# Covering a greasy patch ringed with charge: a nanobody against PilV

Some protein surfaces ask a binder for two things at once. This one has an oily patch that rewards bulky, water-avoiding side chains, but acidic and basic residues sit around and among the greasy ones. A binder has to bury the grease without leaving those charges unanswered.

The target is PilV, a type IV pilus modification protein from Pseudomonas aeruginosa; the sequence used may be only one of its domains. The binder is a nanobody, and both chains are numbered sequentially from their first residue.

Target sequence: MKIRVAPIFIGGASTSDVQRNAAAMLASDLMEIMRADPDAVLNLRAQLREDSVYYKAKGSDFPAAPARCAPLPADAKERLGCWAQQASKDLPGASALLNSQFYICRSPTPGTCDNTKGSAIEIQVAWRAMDGACFNASDSTL

Starting nanobody: EVQLVESGGGLVQAGGSLRLSCVASGIDISSHLMAWYRQPPGNERDWVATIHKDRTEYADSVKGRFTVSRDNAKNTLYLQMNSLEPEDTATYYCWDFYWLIWGQGTLVTVSS

The predicted pose of the binder on its target:
């Protein structure tokens, strides 16, 4: 089993190393949430589930965050909502991209989602550079 | 130094019993999903049993014969194997989901 991260810069000229680091830290936080919740990630045979509360397709909404995200809530949907809320704070322009560009899925090959196949979970996060924060998206290496 | 070390393997006659141990060091496994796998000679690694908290699950081929358990005070995972068959011959591995780590394995040979 593997977890892959696909940080995607969407926007003008470039993004900064600070923003790429923030994207990596957000992905790491989500990986930690999932690793601490094996019943939601693995089936009875310790294989990746085909249906997980943590899976989120492009074009779908994240669960709503609860009123409090500290301490992290016990419910998996609420934890995922809190994570998406944090992504909106940490990555410029991410709030407008959560539905269309973020995904969490089983992935048989990089860039492909198929929740019935493969031994990897792929996490895609996305952001836009603001004016005056130029950065090249091709510099992402995760 | 985070590691899992299996022990308790050996040669046993069909119908016999063995208890395998998996001692964890450098990590606390008390809340983790843990599993036993086995790799028969010349074959792929197969799932045997899973434990998470108080829940256990078993492969159909071992249900009723094998029991997975955990001793949190000793930070140790166990596999009790009863009514052993020659088909149970394999290298047995423990696995921790949280850390994605494997032990080095312990060999079980069941003679007819």
């Amino acid at each position: 089993m593997k977890i892959r991260v696909a940080p995607i810069f969407i926007g003008g000229a470039s993004t900064s190393d600070v923003q790429r680091n923030a994207a990596a830290m957000l992905a790491s936080d989500l990986m930690e949430i999932m690793r601490a919740d094996p019943d939601a990630v693995l089936n009875l045979r310790a294989q990746l589930r085909e249906d997980s509360v943590y899976y989120k397709a492009k074009g779908s909404d994240f669960p709503a965050a609860p009123a409090r995200c500290a301490p992290l809530p016990a419910d998996a949907k609420e934890r995922l909502g809190c994570w998406a809320q944090q992504a909106s704070k940490d990555l410029p322009g991410a709030s407008a991209l959560l539905n269309s560009q973020f995904y969490i899925c089983r992935s048989p090959t990089p860039g492909t989602c198929d929740n019935t196949k493969g031994s990897a979970i792929e996490i895609q996060v996305a952001w836009r550079a603001m004016d005056g924060a130029c950065f090249n998206a091709s510099d992402s290496t995760l | 130094e985070v590691q899992l070390v299996e022990s308790g393997g050996g040669l046993v006659q069909a119908g016999g019993s063995l208890r395998l141990s998996c001692v964890a060091s450098g990590i606390d496994i008390s809340s983790h999903l843990m599993a036993w796998y086995r790799q028969p000679p010349g074959n792929e690694r197969d799932w045997v049993a899973t434990i998470h908290k108080d829940r256990t699950e078993y492969a159909d081929s071992v249900k009723g014969r094998f029991t997975v358990s955990r001793d949190n005070a000793k930070n140790t995972l166990y596999l009790q194997m009863n009514s052993l068959e020659p088909e149970d011959t394999a290298t047995y591995y423990c696995w921790d989901f949280y850390w994605l780590i494997w032990g080095q394995g312990t060999l079980v040979t069941v003679s007819s």

On the target, M1, I3, P38, V41 and L42 supply most of the grease, while E32, R35, D39 and R45 supply the charge. In the starting design, the binder's F97 lay across much of the oily patch, with L33, W95 and L100 also touching it. The binder's R55 formed a salt bridge with target D39. Structures and outcomes here are all computed, not measured: each mutation was judged by how a structure prediction model scored the resulting interface.

## Trial 1: L33F/F97T/Y98F

All three residues touched the target in the starting design, the first incumbent. L33 packed on target P38 and L42, and F97 on M1, R35, P38, V41 and L42. Y98 hydrogen-bonded to E32 and, through its backbone, to R35. The triple mutant was much less likely to bind, by the model, so the incumbent stayed. No reliable placement emerged for the new side chains. One plausible factor is F97T, which swaps a large aromatic for a small polar group over a greasy surface, but the trial cannot separate the three.

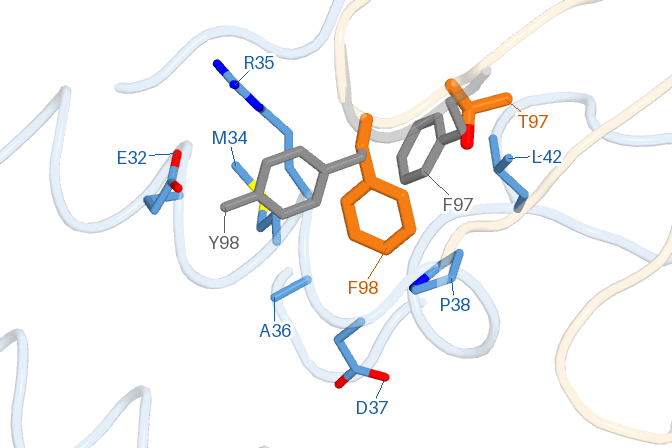
F97T and Y98F laid onto the earlier design's pose, near target E32, R35, P38 and L42, with the old side chains gray, the new ones orange and the target's residues blue. Here and below, any dashes link polar atoms that lie close in one sampled model; the text counts only contacts that most of the models share.

## Trial 2: S31N/H52L

S31 had no lasting contact with the target, while H52 packed on target P38 and hydrogen-bonded to D39. The pair was inferior by the score, and the incumbent was kept. The model did not place either new side chain with confidence. Leucine cannot replace histidine's hydrogen bond to D39, which may have contributed, though S31N could also have mattered.

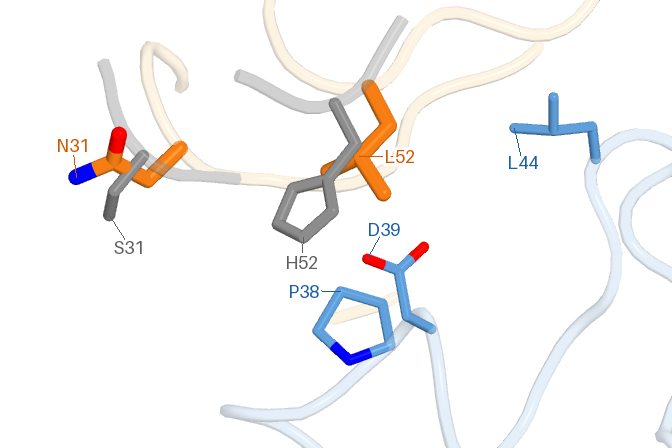
H52L and S31N beside target P38, D39 and L44.

## Trial 3: L33F/H52L/W99Y

Here H52L returned in different company. L33 touched target P38 and L42, H52 touched P38 and D39, and W99 made no steady contact. The combination came out far ahead in the prediction and became the new incumbent, carrying F33, L52 and Y99 forward. F33 now packed on N43 and A46 as well as P38 and L42. L52 kept P38 but lost the hydrogen bond to D39, and the binder's R55 gained contact with L44. The larger aromatic at 33 probably helped by covering more of the patch, although the trial does not isolate it.

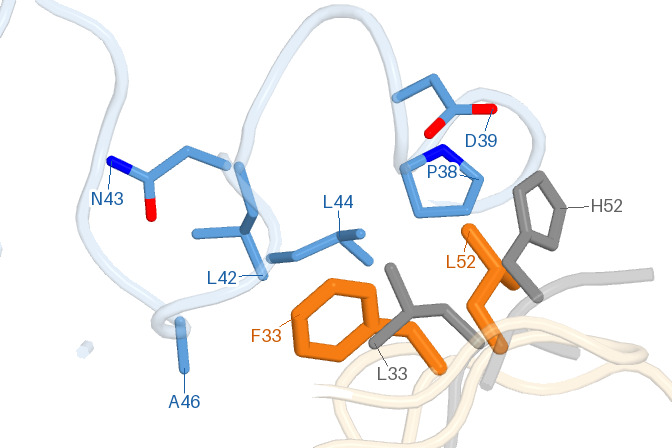
L33F and H52L against target P38, L42, N43 and A46.

## Trial 4: Y58V/F97Q/L100Q

Y58 only grazed target R45, F97 spanned the oily patch, and L100 packed on M1 and I3. This triple mutant was less likely to bind, by the model, so the incumbent held. Q97 hydrogen-bonded to the backbone of R35 but kept only P38 and L42 from the old packing. Q100 bonded to the backbone of M1 and lost I3. Elsewhere, the binder's D60 gained a salt bridge with R45, while its W95 let go of L42. Polar glutamines seem a poor trade for greasy side chains here, even when they find hydrogen bonds.

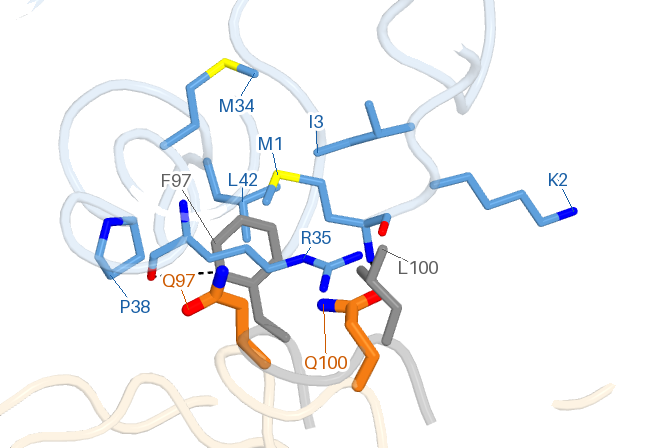
F97Q and L100Q near target M1, I3, R35, P38 and L42.

## Trial 5: Y58V/L100W

Y58V appeared again, this time with a bulkier replacement for L100, which packed on target M1 and I3. The pair was predicted to be deleterious, and the incumbent stayed. W100 held M1 but not I3, while the binder's D60 again paired with R45. The extra size of tryptophan apparently bought no extra coverage, but Y58V may share the blame.

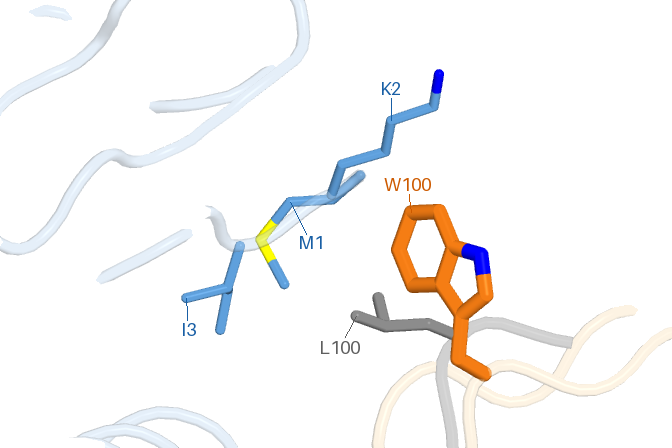
L100W beside target M1, K2 and I3.

## Trial 6: T50V/W95I

T50 hydrogen-bonded to the backbone of target L44 and packed on the same residue; W95 packed on L42. Changing both left the design far behind in the prediction, and the incumbent was retained. Neither new side chain was placed reliably. Valine cannot make threonine's side-chain hydrogen bond, and isoleucine is smaller than tryptophan and not aromatic, so either loss could have hurt.

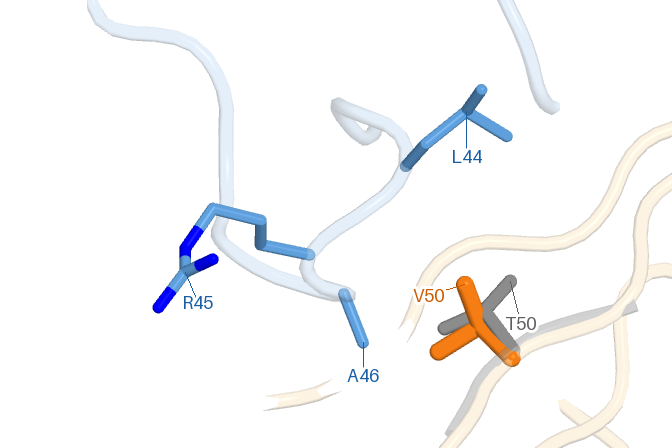
T50V laid onto the earlier design's pose, near target L44, R45 and A46.

## Trial 7: L52F/Y98R

L52 packed on target P38. Y98 hydrogen-bonded to E32, packed on E32, R35 and A36, and made a backbone hydrogen bond to R35. The double mutant was superior by the score, a plain gain, and became the new incumbent with F52 and R98. F52 reached D39 as well as P38. R98 gave up A36 and the hydrogen bonds but formed a salt bridge with E32 while still packing on R35. Pairing a positive side chain with acidic E32 is a likely contributor, though L52F came along with it.

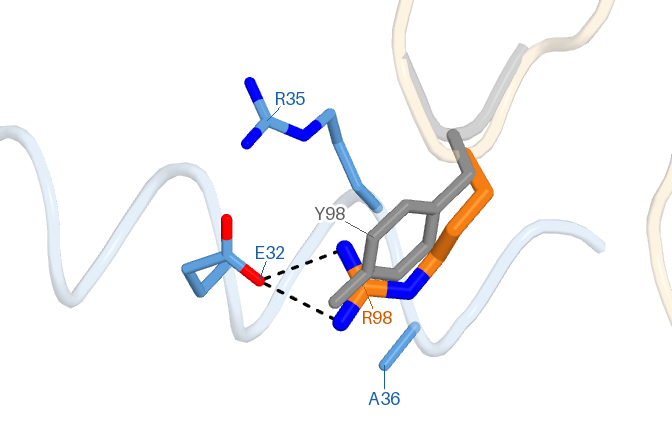
Y98R near target E32, R35 and A36.

## Trial 8: D28T/S30K/S31G

None of these three residues had a steady contact with the target. Together the mutations were predicted to be neutral, and the incumbent was kept. The replacements made no steady contact either, which fits a stretch of the binder lying outside the modelled interface.

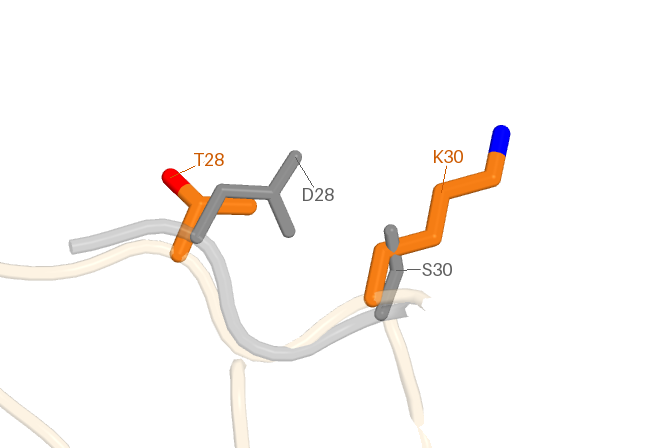
D28T and S30K, with no target residue close enough to be drawn.

## Trial 9: F33W/Y58D/R98Y

F33 packed on target P38, L42, N43, L44 and A46, Y58 brushed R45, and R98 held its salt bridge with E32. The triple mutant was much less likely to bind, by the model, leaving the incumbent in place. W33 lost N43 and L44. Y98 recovered its hydrogen bond to E32 but not the charge pairing, and the binder's L100 lost M1. New contacts to R45 and A46 did not compensate. Losing the opposite-charge pair at E32 is one possible reason.

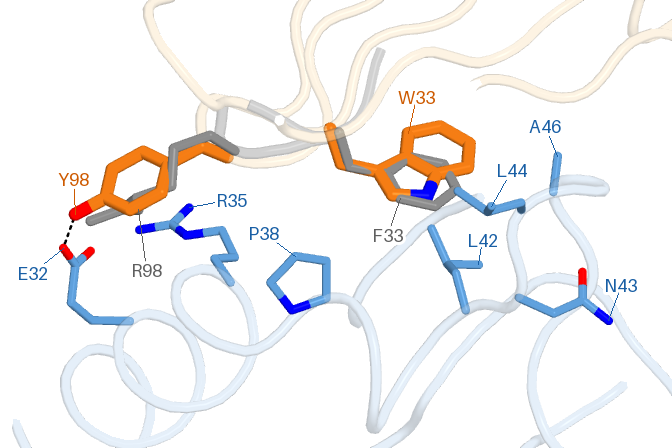
F33W and R98Y around target E32, R35, P38, L42 and N43.

## Trial 10: F33L/F52Y/R98Y

This trial changed F33 and R98 again, along with F52, which packed on target P38 and D39. It was far inferior by the score, and the incumbent stood. L33 kept only P38 and L42, Y52 kept both of its predecessor's contacts, and Y98 once more had a hydrogen bond to E32 in place of the salt bridge. The narrower reach of leucine and the missing charge at 98 are both candidate causes.

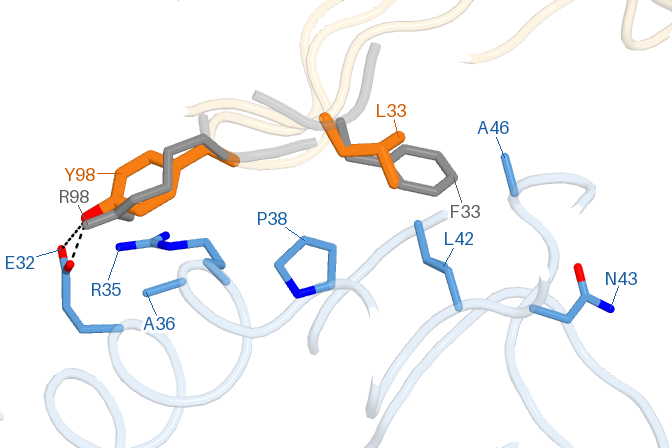
F33L and R98Y near target E32, R35, P38, L42 and N43.

## Trial 11: F97P/R98I

F97 covered target M1, R35, P38, V41 and L42, beside R98 on E32 and R35. Changing both was predicted to be strongly deleterious, so the incumbent remained. P97 and I98 each made a backbone hydrogen bond with M1, and I98 touched R35, P38 and L42. But P97 packed only on L42 and A46, and uncharged I98 left E32 without its salt bridge. Those losses may outweigh the new contacts.

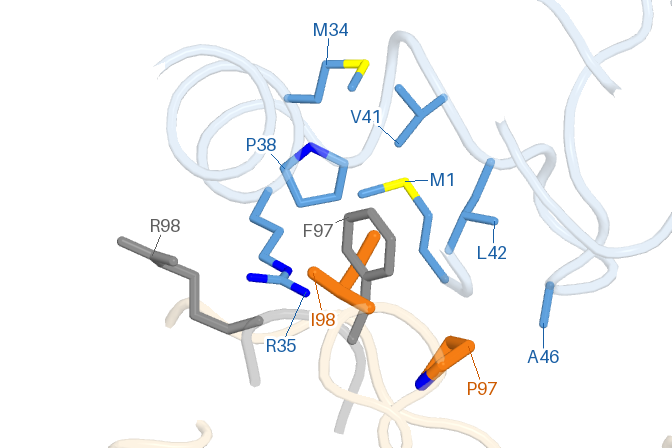
F97P and R98I around target M1, R35, P38, V41 and L42.

## Trial 12: F97L/R98K

These were gentler swaps at the same two positions: leucine stays greasy and lysine stays positive. Even so, the pair came out far behind in the prediction, and the incumbent was kept. Neither side chain was placed with confidence. Leucine lacks phenylalanine's flat aromatic ring, which may matter over this patch, but the contacts cannot say which change did the harm.

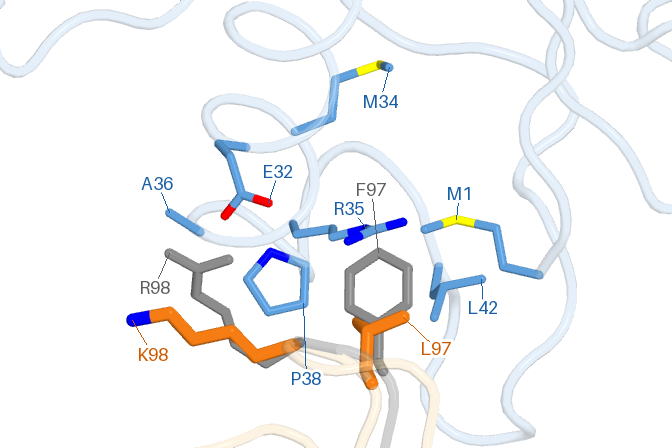
F97L and R98K near target M1, E32, R35, P38 and L42.

## Trial 13: F33Y/W95S/F97L

F33 and F97 spanned the patch, and W95 packed on target M1 and L42. The triple mutant was much less likely to bind, by the model, and did not displace the incumbent. The model was unsure where any of the new side chains belonged. Serine is small and polar, so W95S probably removed useful greasy surface, with the other two changes confounding the picture.

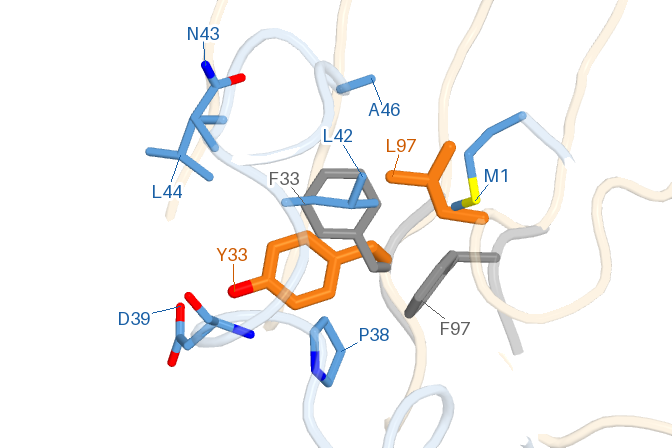
F33Y and F97L laid onto the earlier design's pose, near target M1, P38, L42, N43 and A46.

## Trial 14: F33L/F52R/R98Y

F33L and R98Y returned, now with arginine replacing F52 beside target P38 and D39. The result was far inferior by the score, and the incumbent stayed. An arginine near acidic D39 sounds reasonable on charge alone, yet no dependable placement appeared for any of the three, so the contacts do not explain the drop.

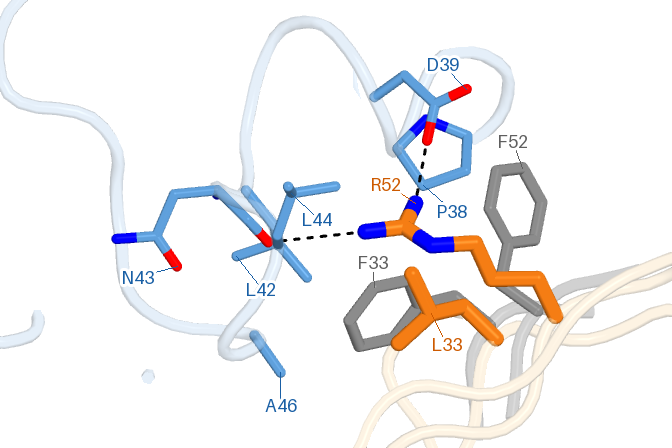
F33L and F52R beside target P38, D39, L42, N43 and L44.

## Trial 15: F52Y/F97G/R98E

F52 touched target P38 and D39, F97 covered the patch, and R98 paired with E32. This set was predicted to be severely deleterious, and the incumbent held. None of the replacements was confidently placed. Glycine has no side chain to cover grease, and a glutamate at 98 would bring negative charge towards negative E32; either could plausibly contribute.

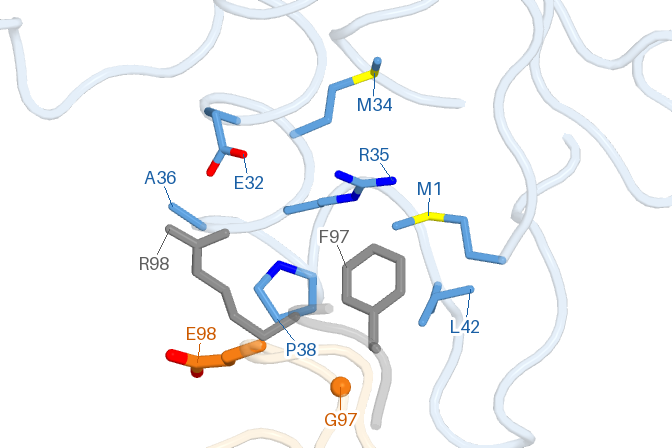
F97G and R98E near target M1, E32, R35, P38 and L42.

## Trial 16: F52S/E57T/Y58H

F52 packed on target P38 and D39, E57 on L44, and Y58 brushed R45. The triple mutant fell far behind in the prediction, leaving the incumbent unchanged. S52 merely grazed D39, T57 still packed on L44, and H58 had no steady contact. The binder's F33 also lost N43 and L44. Replacing an aromatic with a small polar side chain at 52 is the likeliest culprit, though not an isolated one.

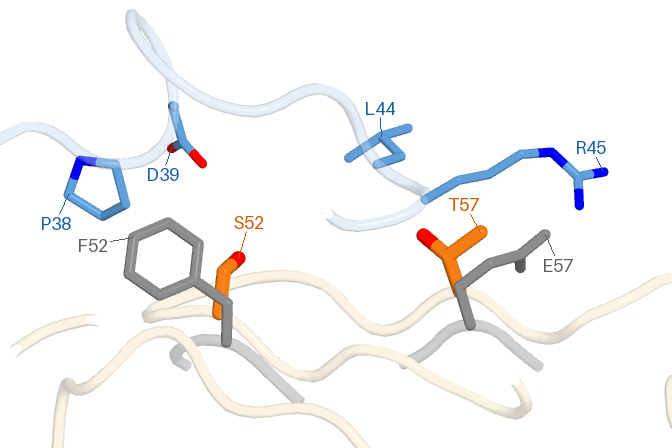
F52S and E57T near target P38, D39, L44 and R45.

## The overall best

The best design was the one from trial 7. It differs from the start by L33F, H52F, Y98R and W99Y, and is predicted to be far superior to it.

Final nanobody: EVQLVESGGGLVQAGGSLRLSCVASGIDISSHFMAWYRQPPGNERDWVATIFKDRTEYADSVKGRFTVSRDNAKNTLYLQMNSLEPEDTATYYCWDFRYLIWGQGTLVTVSS

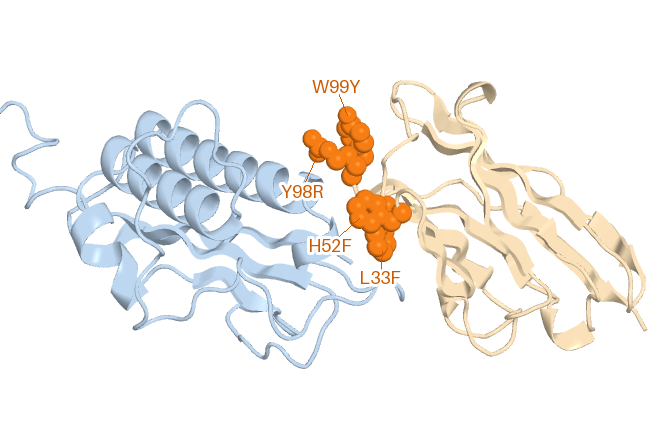
The whole final complex, with the target in pale blue, the binder in pale orange and the side chains that differ from the start as orange spheres.

## What this target wants from a binder

The predictions favor broad aromatic cover over the target's M1, P38 and L42. At binder position 97, phenylalanine does the most, and every set that replaced it, with threonine, glutamine, proline, leucine or glycine, lost ground. Position 33 favors phenylalanine too: sets carrying leucine, tryptophan or tyrosine there fell behind the design that held it. At 52, phenylalanine belongs to the best design, while tyrosine, arginine and serine appeared only in losing sets. W95 and L100 are also best kept as greasy contacts.

Charge matters at the edges. Position 98 favors arginine, facing target E32. Lysine failed only alongside F97L, so positive charge by itself is neither proved sufficient nor ruled out. R55, paired with target D39, was never varied, but it held its salt bridge in the best design. T50 is worth keeping for its hydrogen bond to the backbone of L44, though its one test also changed W95.

What to avoid is small or polar side chains over the grease, and the loss of positive charge opposite E32. Positions 28 and 30 look like freer ground. So does 31 as glycine, though asparagine there was part of a losing pair. Because nearly every trial combined mutations, these are leanings of the model, and whether any of these designs really binds is unknown.